# Designing a minibinder against a Culturomica sensor histidine kinase

The binder covers a largely helical surface of a sensor histidine kinase from Culturomica. A hydrophobic stretch runs across it, with an aromatic-rich loop on one side and charged residues at the rim.

Target sequence: MHRSSYDIESRSTELINEFRIIYNEKKITFSLDIPPNTELLYVDPFYFDNCLRNLFDNAIKYSGNEPIITMACTQSEEKTSIIITDNGIGISRNNRKKVFRSFFRSAEAPVVKGHGIGLAFVRQIVKIHGGKLDLQSVPEKGSTFTITLPNKIVKS

Starting binder, 66 residues: MSRDERVLEQVLRVGMSDLSVDEKVDRAFAIMNENGVTDPDEQEALLKALVPELYRRLMARRAAAQ

Predicted complex (target, then binder):
């Protein structure tokens, strides 16, 4: 694993610009609440870009024609939380397992997007980085995905 | 842990490793085949989603060798 400095604000802004082009037929509202003095993450940029891409794609997939997606970042001395909230239809408890499994057996997601493997990918990437992925969702109320990462694995 | 979760974790660890691109592809196919993920379309989708640079490099090298 090749961790490096990762500027969550700039990487998310680039991703949002991509999604505005890809989903130009939808009226998507993106809001970023990332403080300007947010410290850089220390993650593998290839896999972490794809984590964010999969979370945004999931948020849009489960929203109507006017998605409202917010992304917040909060940091303590020991950990960073990345919180992505949508106004979609939500995910029932029974459907949670389906969203973590179904894409693994499908070639439906375009390879050029790099986000067709969904939430199982995100959960495993975050786990390998020493963090966790939490999902809070209520049908008809939308979903909240929280990635929690340690700020650094080891000071050298 | 389900079969799919095991395969995903093992392939991700290979993709994140210091192995060469060709070794990563060979190991990923071995893992998928050993665990019954044998559908070529599913295998290709997994590689493209998890290791898109490796898949692109492999296809480019095969074309050059022809």
């Amino acid at each position: 694993m090749h961790r490096s400095s990762y500027d969550i604000e700039s990487r998310s802004t680039e991703l949002i610009n991509e999604f505005r082009i890809i989903y130009n037929e939808k009226k998507i509202t993106f809001s970023l609440d990332i403080p300007p003095n947010t410290e850089l993450l220390y993650v593998d940029p290839f896999y972490f870009d794809n984590c964010l891409r999969n979370l945004f794609d999931n948020a849009i997939k489960y929203s109507g024609n006017e998605p409202i997606i917010t992304m917040a970042c909060t940091q303590s001395e020991e950990k960073t939380s990345i919180i992505i909230t949508d106004n979609g239809i939500g995910i029932s408890r029974n459907n949670r397992k389906k969203v973590f499994r179904s894409f693994f057996r499908s070639a439906e997601a375009p390879v050029v997007k790099g986000h067709g493997i969904g939430l199982a990918f995100v959960r495993q990437i975050v786990k390998i980085h020493g963090g966790k992925l939490d999902l809070q969702s209520v049908p008809e109320k939308g979903s909240t995905f929280t990635i929690t990462l340690p700020n650094k694995i080891v000071k050298s | 842990m389900s079969r799919d979760e095991r395969v995903l974790e093992q392939v991700l660890r290979v993709g994140m490793s210091d192995l060469s691109v060709d070794e990563k592809v060979d190991r990923a196919f071995a893992i998928m085949n050993e665990n019954g993920v044998t559908d070529p379309d599913e295998q290709e989708a997994l590689l493209k989603a998890l290791v898109p640079e490796l898949y692109r490099r492999l296809m480019a090298r095969r074309a050059a060798a022809q």

All structures and binding effects here are computed, and none has been tested experimentally.

At the start, the binder's first helix lays Leu8, Leu12 and Met16 along a target patch that includes Ala120, Phe121, Ile125 and Ile128. Binder Asp4, Val37 and Leu46 gather around the target's loop residue Phe104. Each design edits the baseline, meaning the best binder so far, and is compared with it.

## Design 1

Assume Asp4Trp + Glu42Phe + Lys48Phe + Val51Met are introduced. Is binding predicted to drop?

Yes, it is predicted to drop. Asp4 originally rests against target Phe104, while the other three only graze the target. The variant cannot be placed reliably, so its contacts offer no explanation, and the starting binder remains the baseline.

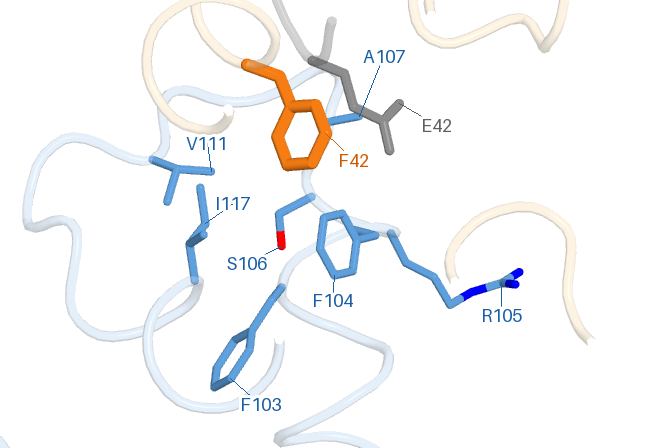
Glu42Phe near target Phe104 and Arg105, with the old side chain gray, the new one orange and target residues blue. The close-ups each come from a single predicted structure, whose polar contacts are dashed; the description keeps to bonds found in a majority of the models.

## Design 2

Does Met1Glu + Val51Glu reduce the binder's hold on the target?

No, the predicted hold becomes firmer, and both edits enter the baseline. Position 1 still has no steady partner, and loop position 51 still only brushes target Tyr47. Binder Glu42 now packs against target Phe104, but the edited residues' own contacts do not explain the gain.

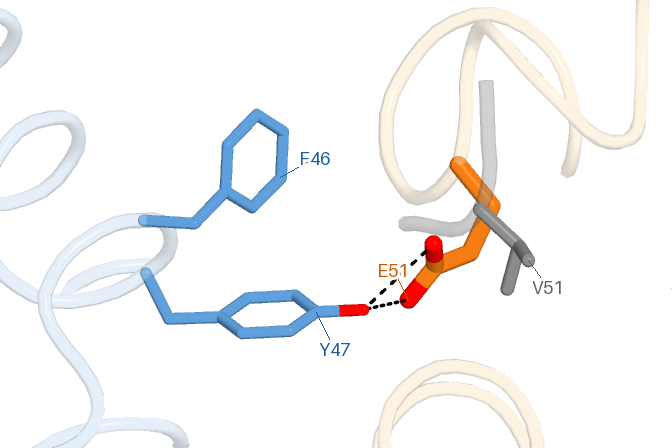
Val51Glu beside target Phe46 and Tyr47.

## Design 3

Might Asp4Glu + Glu42Asp make this a weaker binder?

Yes, weaker in the prediction, so the pair is set aside. In helix 1, position 4 gives up target Phe104 and a salt bridge to Arg105, instead touching Phe103 and hydrogen bonding to Ser102. In helix 3, Asp42 takes over the salt bridge but also moves from Phe104 to Phe103. Binder Leu46 leaves Phe104 too, so uncovering that ring may be the cost of this combination.

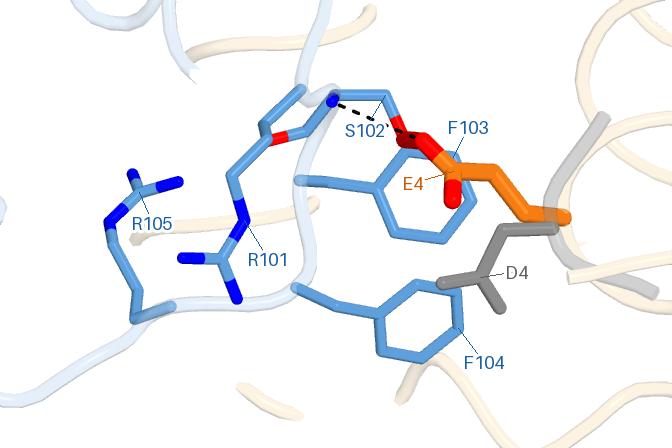
Asp4Glu beside the target loop from Arg101 to Arg105.

## Design 4

Suppose we introduce Val7Ile + Asp22Glu + Glu42Asp + Ala49Gln. Is binding expected to fall?

No, it is expected to rise, and all four are kept. Ala49 reaches only target Ile117, whereas the longer Gln49 also packs against Phe121 and offers its amide to Asn54 in a hydrogen bond. That is a plausible contributor, though it is not tested alone. Asp42 stays on target Phe104 this time, losing a hydrogen bond to the Arg105 backbone. Ile7 and Glu22 make no steady contact.

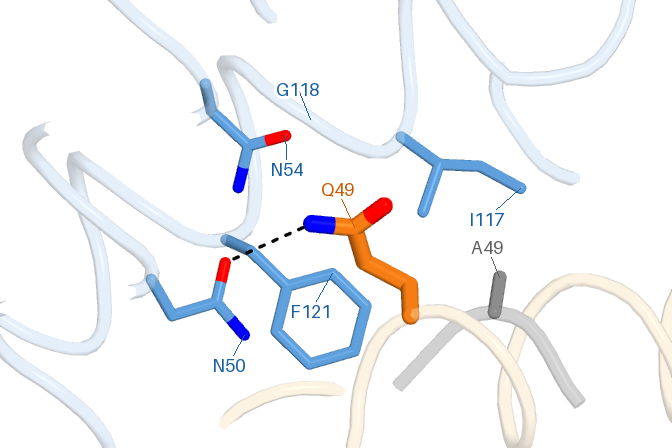
Ala49Gln among target Asn54, Ile117 and Phe121.

## Design 5

Does Met16Trp + Asp18Ser + Val37Leu + Asp42Trp loosen the hold?

Yes, the modeled hold is greatly reduced, and the edits are dropped. Trp16 loses methionine's contact with target Ile125 and its backbone bond to target Met1, and Ser18 loses the hydrogen bond to target His2. Leu37 stays on target Phe104, but Trp42 moves to Phe103 and Ser106. The binder shifts, pulling its Leu12 off target Phe121, Gln124 and Ile128, perhaps to accommodate the bulky rings.

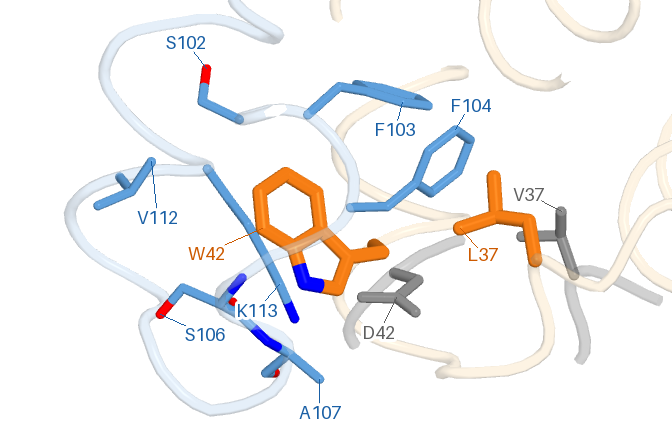
Asp42Trp and Val37Leu near target Phe103, Phe104 and Ser106.

## Design 6

Would Asp4Glu + Asn33Arg + Arg62Phe + Ala63Arg leave us with a weaker binder?

Not weaker: it is predicted to be stronger and becomes the baseline. Glu4 hydrogen bonds to target Ser102, as in design 3, but now keeps hold of Phe104. Binder Ile7 joins it on that ring, and binder Glu5 gains a hydrogen bond to target Gln124. The other three edits have no steady target contact, yet may contribute indirectly.

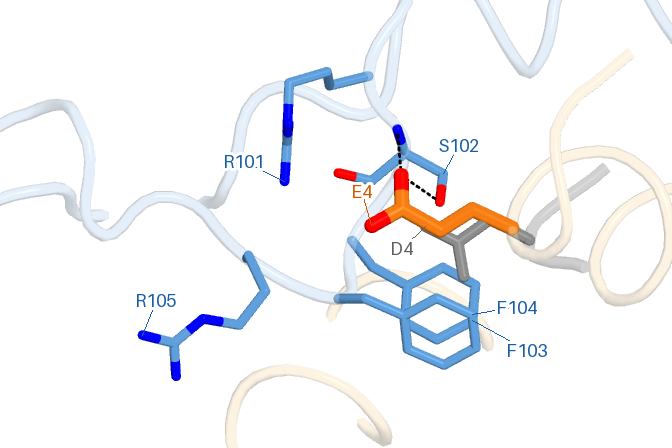
Asp4Glu near target Ser102 and Phe104.

## Design 7

Assume Glu9Arg + Arg13His + Gln49Glu + Glu51Met are made. Is binding predicted to drop?

Yes, it is predicted to drop sharply, with no dependable pose, so the baseline stands. There, Glu9 pairs with target Lys127, Arg13 rests on Ile128, Gln49 on Ile117 and Phe121, and Glu51 on Phe46 and Tyr47. Reversing the charge opposite Lys127 is one likely liability, and adding a charge beside Phe121 is another.

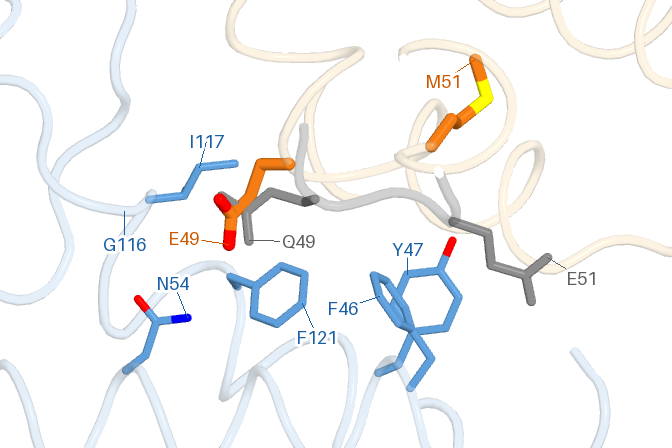
Gln49Glu and Glu51Met near target Phe46, Tyr47, Ile117 and Phe121.

## Design 8

Does Leu8Ala + Glu9Gln + Leu12Arg + Leu50Trp reduce the binder's grip?

Yes, the predicted grip is far poorer, no convincing complex emerges, and nothing is kept. In the baseline, Leu8 covers target Ile117, Ala120 and Gln124, Leu12 covers Phe121 and Ile125, and Leu50 meets Tyr47. Shrinking one leucine and charging another probably spoils this hydrophobic fit, while Gln9 cannot form the salt bridge to target Lys127.

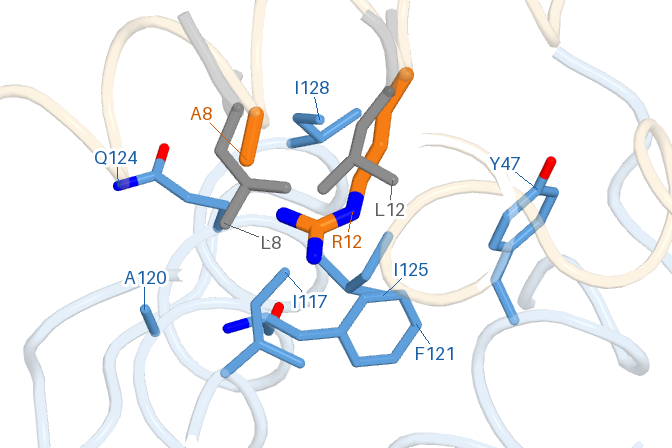
Leu8Ala and Leu12Arg, laid onto the baseline pose, near target Ala120, Phe121 and Ile125.

## Design 9

I wonder whether Leu12Val + Asp41Glu + Gln49Met + Leu50Val makes a weaker binder?

Yes, a much weaker one by prediction, and it is discarded. Val12 keeps target Phe121 but loses Ile125, and Val50 only skims Tyr47. Met49 preserves glutamine's packing, and Glu41 gains a salt bridge to target Arg105. The shorter valines may sacrifice more than that bridge returns.

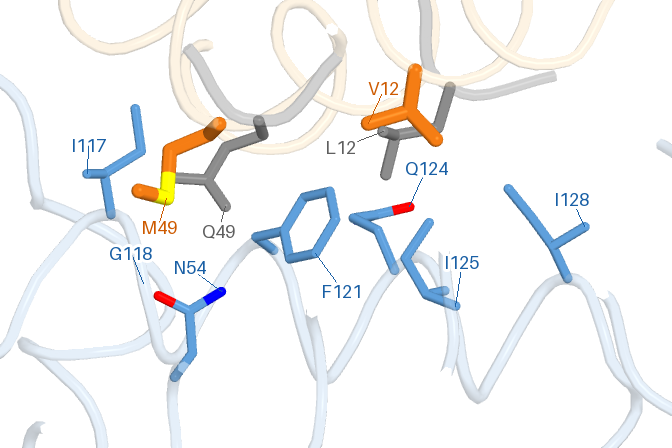
Gln49Met and Leu12Val near target Ile117, Phe121 and Ile125.

## Design 10

Suppose Glu5Gln + Asp42Phe + Leu46Ile + Glu51Tyr are introduced. Is binding expected to fall?

Yes, it is expected to fall steeply, and the baseline is retained. Gln5 lacks the charge that pairs Glu5 with target Arg123. The other edits reshape residues resting on target Phe104, Ile117 and the Phe46 and Tyr47 rings. With the variant's position uncertain, no single edit can be blamed.

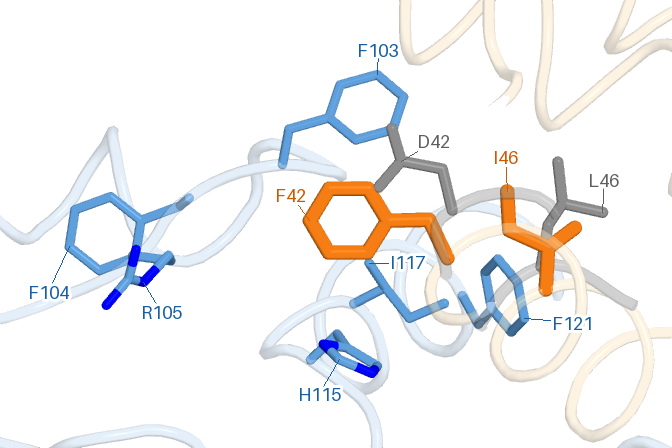
Asp42Phe and Leu46Ile near target Phe104 and Ile117.

## Design 11

Does Leu8Phe + Asp41Leu + Lys48Ser + Pro52Asn lessen the hold?

Yes, the computed hold is far weaker, with no trustworthy pose, and the edits are dropped. Asp41 and Lys48 have no steady partners to lose, but Leu8 lies against target Ala120 and Pro52 against Phe46. Together with design 8, this suggests that position 8 may prefer leucine's size.

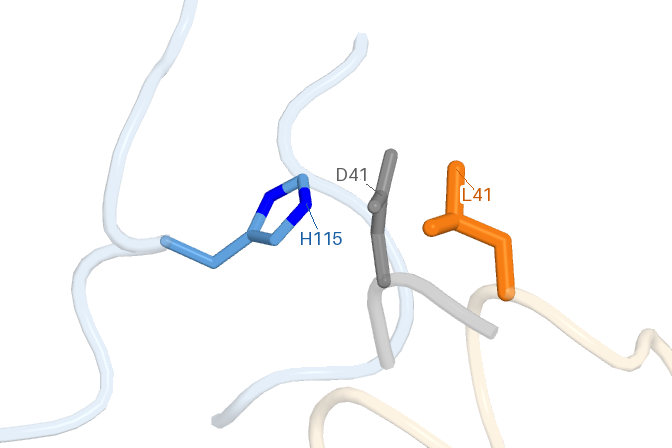
Asp41Leu, laid onto the baseline pose, near target His115.

## Design 12

Could Leu47Val + Tyr55His weaken the binder?

Yes, predicted binding is much weaker, so neither is kept. The variant finds no reliable placement, although neither original residue steadily touches the target. Contacts do not explain this, but the edits may disturb the binder's own helices 3 and 4.

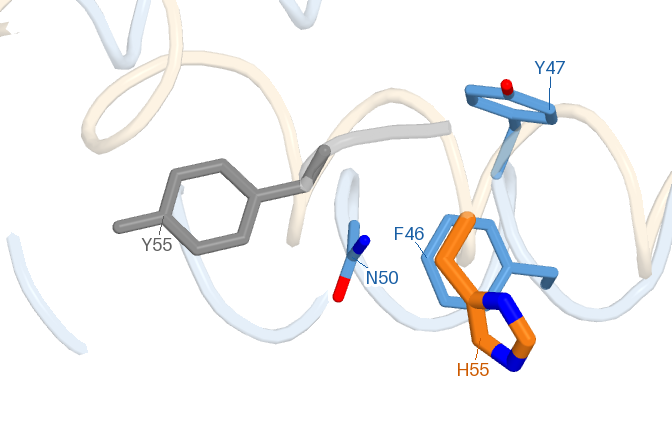
Tyr55His, laid onto the baseline pose, near target Phe46, Tyr47 and Asn50.

## Design 13

Assume Glu4Tyr + Ser17Val + Glu51Val are introduced. Is binding predicted to drop?

Yes, a large drop is predicted, the pose is unresolved, and the baseline stays. Ser17 only grazes target His2, but the two glutamates have real partners: target Ser102 and Phe104 for Glu4, and Phe46 and Tyr47 for Glu51. Replacing them may unsettle both ends of the interface.

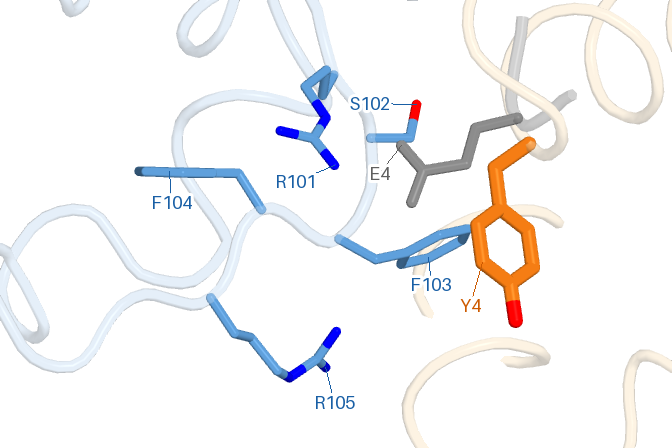
Glu4Tyr beside target Ser102, Phe103 and Phe104.

## Design 14

Does Val14Ala + Met32Val + Leu47Val reduce how well the binder holds on?

Yes, the predicted hold is greatly reduced, and the set is rejected. None of these positions steadily touches the target, before or after. Even so, the binder shifts, its Asp42 leaving target Phe104 and its Glu5 losing the hydrogen bond to Gln124. Leu47Val, shared with design 12, may disrupt the binder's internal packing.

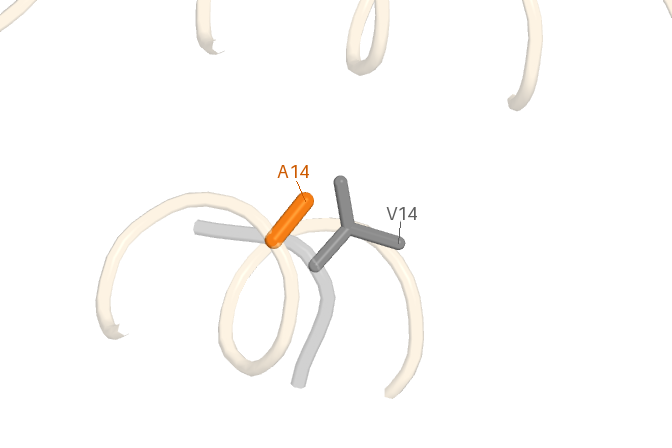
Val14Ala, with no target residue close enough to draw.

## Design 15

Might Glu5Arg + Glu9Gln + Arg13Lys + Asp42Asn give a weaker binder?

Yes, far weaker in the model, and it is not carried forward. Lys13 and Asn42 preserve the packing on target Ile128 and Phe104. However, Arg5 replaces a salt bridge with a like charge beside target Arg123, and Gln9 loses the bridge to Lys127. This positive rim appears to favor acidic partners.

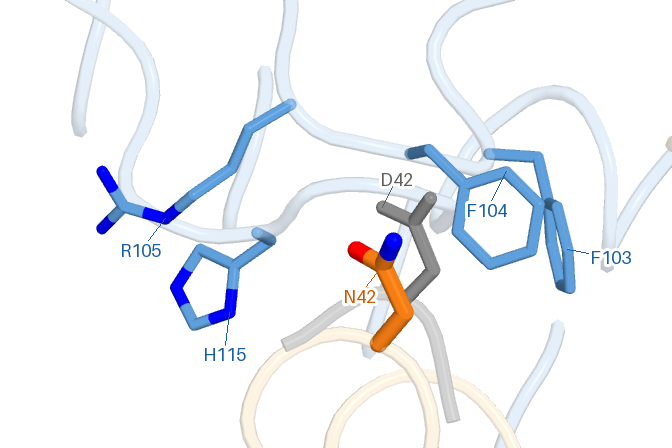
Asp42Asn near target Phe104 and Arg105.

## Design 16

Suppose Glu4Tyr + Met16Asn + Leu50Asp are made. Is binding expected to fall?

Yes, it is expected to fall a long way, with no credible pose, leaving the baseline unchanged. Met16 normally spans target Met1, Asp44, Tyr47 and Ile128, and Leu50 also rests on Tyr47. Short polar replacements probably suit this mostly nonpolar patch poorly, and Glu4Tyr again removes the carboxylate that bonds to target Ser102.

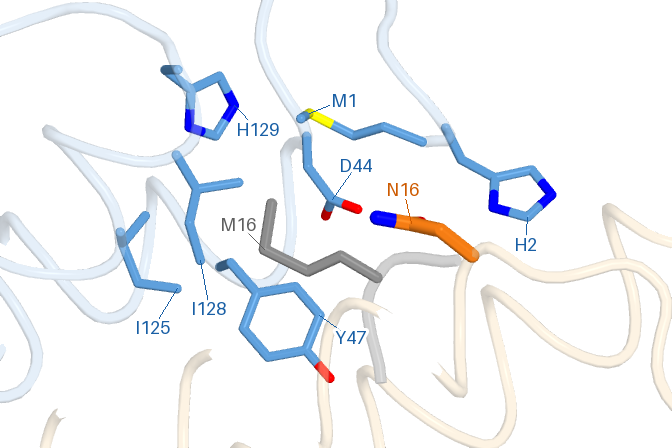
Met16Asn, laid onto the baseline pose, near target Met1, Tyr47 and Ile128.

## Design 17

Does Asp41Glu + Leu46Val loosen the hold?

No, the predicted hold is about the same, so the baseline stays. The longer Glu41 reaches target Arg105 for a salt bridge, while position 46 trades target Ile117 for Phe104. Binder Ile7 and Leu8 each lose a contact, so gains and losses may cancel.

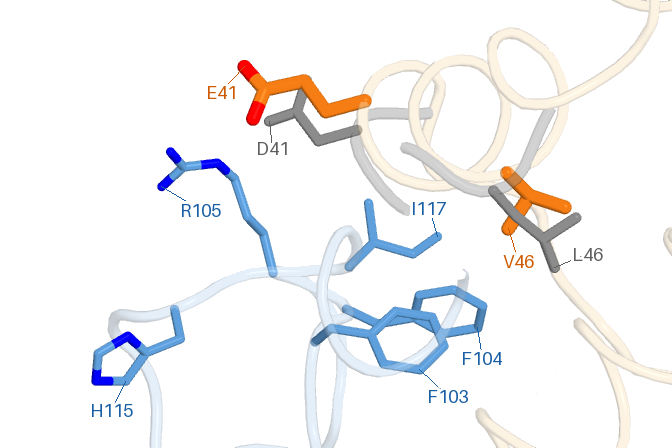
Leu46Val and Asp41Glu near target Phe104, Arg105 and Ile117.

## Design 18

Would Val14Ala + Gly15Ala + Met32Val make the binder weaker?

No, it is predicted to be stronger, and all three are adopted. Ala15 merely brushes target Tyr47, as glycine does, and the other two have no steady partners. Elsewhere, binder Glu1 gains a salt bridge to target Lys127 and a hydrogen bond to Gln124. Alanine may steady helix 1 better than glycine. The other two edits also appear in design 14, which adds to the suspicion of Leu47Val without proving it.

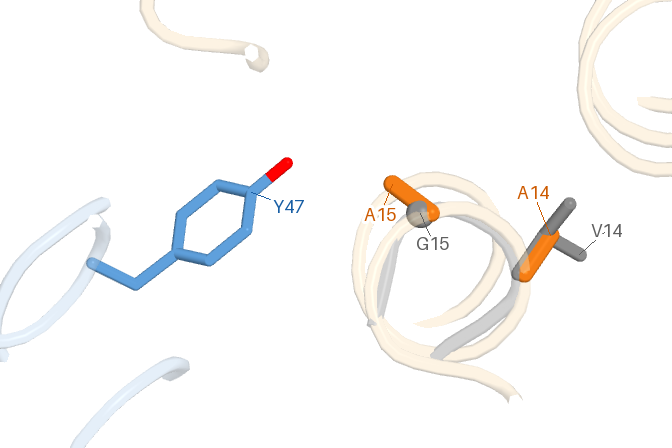
Gly15Ala and Val14Ala near target Tyr47.

## What this target wants

Design 18 is the best overall, with a confidently modeled interface and far better predicted binding than the start. It combines the edits of designs 2, 4, 6 and 18.

Final binder: ESREERILEQVLRAAMSDLSVEEKVDRAFAIVRENGVTDPDDQEALLKQLEPELYRRLMARFRAAQ

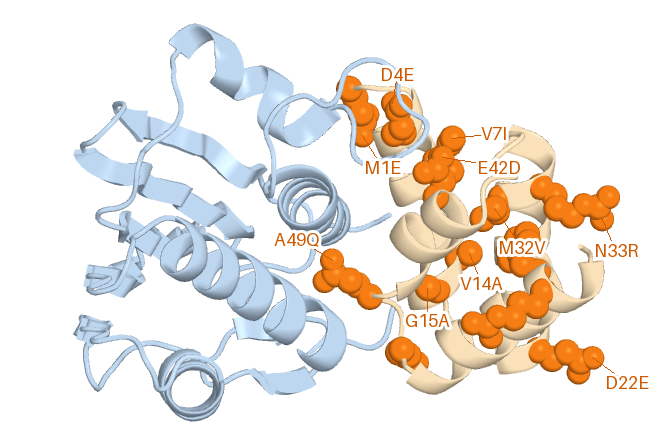
The final complex, with the target pale blue, the binder pale orange and side chains that differ from the start as orange spheres.

Because edits come in groups, preferences at individual positions remain inferences. The predictions favor medium-sized hydrophobic side chains along helix 1: Leu8 against target Ala120, Leu12 against Phe121 and Ile125, and Met16 against Tyr47 and Ile128. Beside them, they favor glutamates at binder positions 1, 5 and 9, facing target Arg123, Gln124 and Lys127.

Around target Phe104, the favored arrangement uses acidic residues at binder positions 4 and 42, with nonpolar Val37 and Leu46. Binder Gln49 combines packing on target Phe121 with a hydrogen bond to Asn54, while Glu51 and Pro52 cover target Phe46.

The predictions argue against aromatic bulk at binder positions 4 and 42, removing or reversing the negative charge at 5 and 9, and shrinking or charging the hydrophobic residues at 8, 12, 16 and 50. They also favor leaving binder Leu47 intact, even though it makes no steady contact with the target.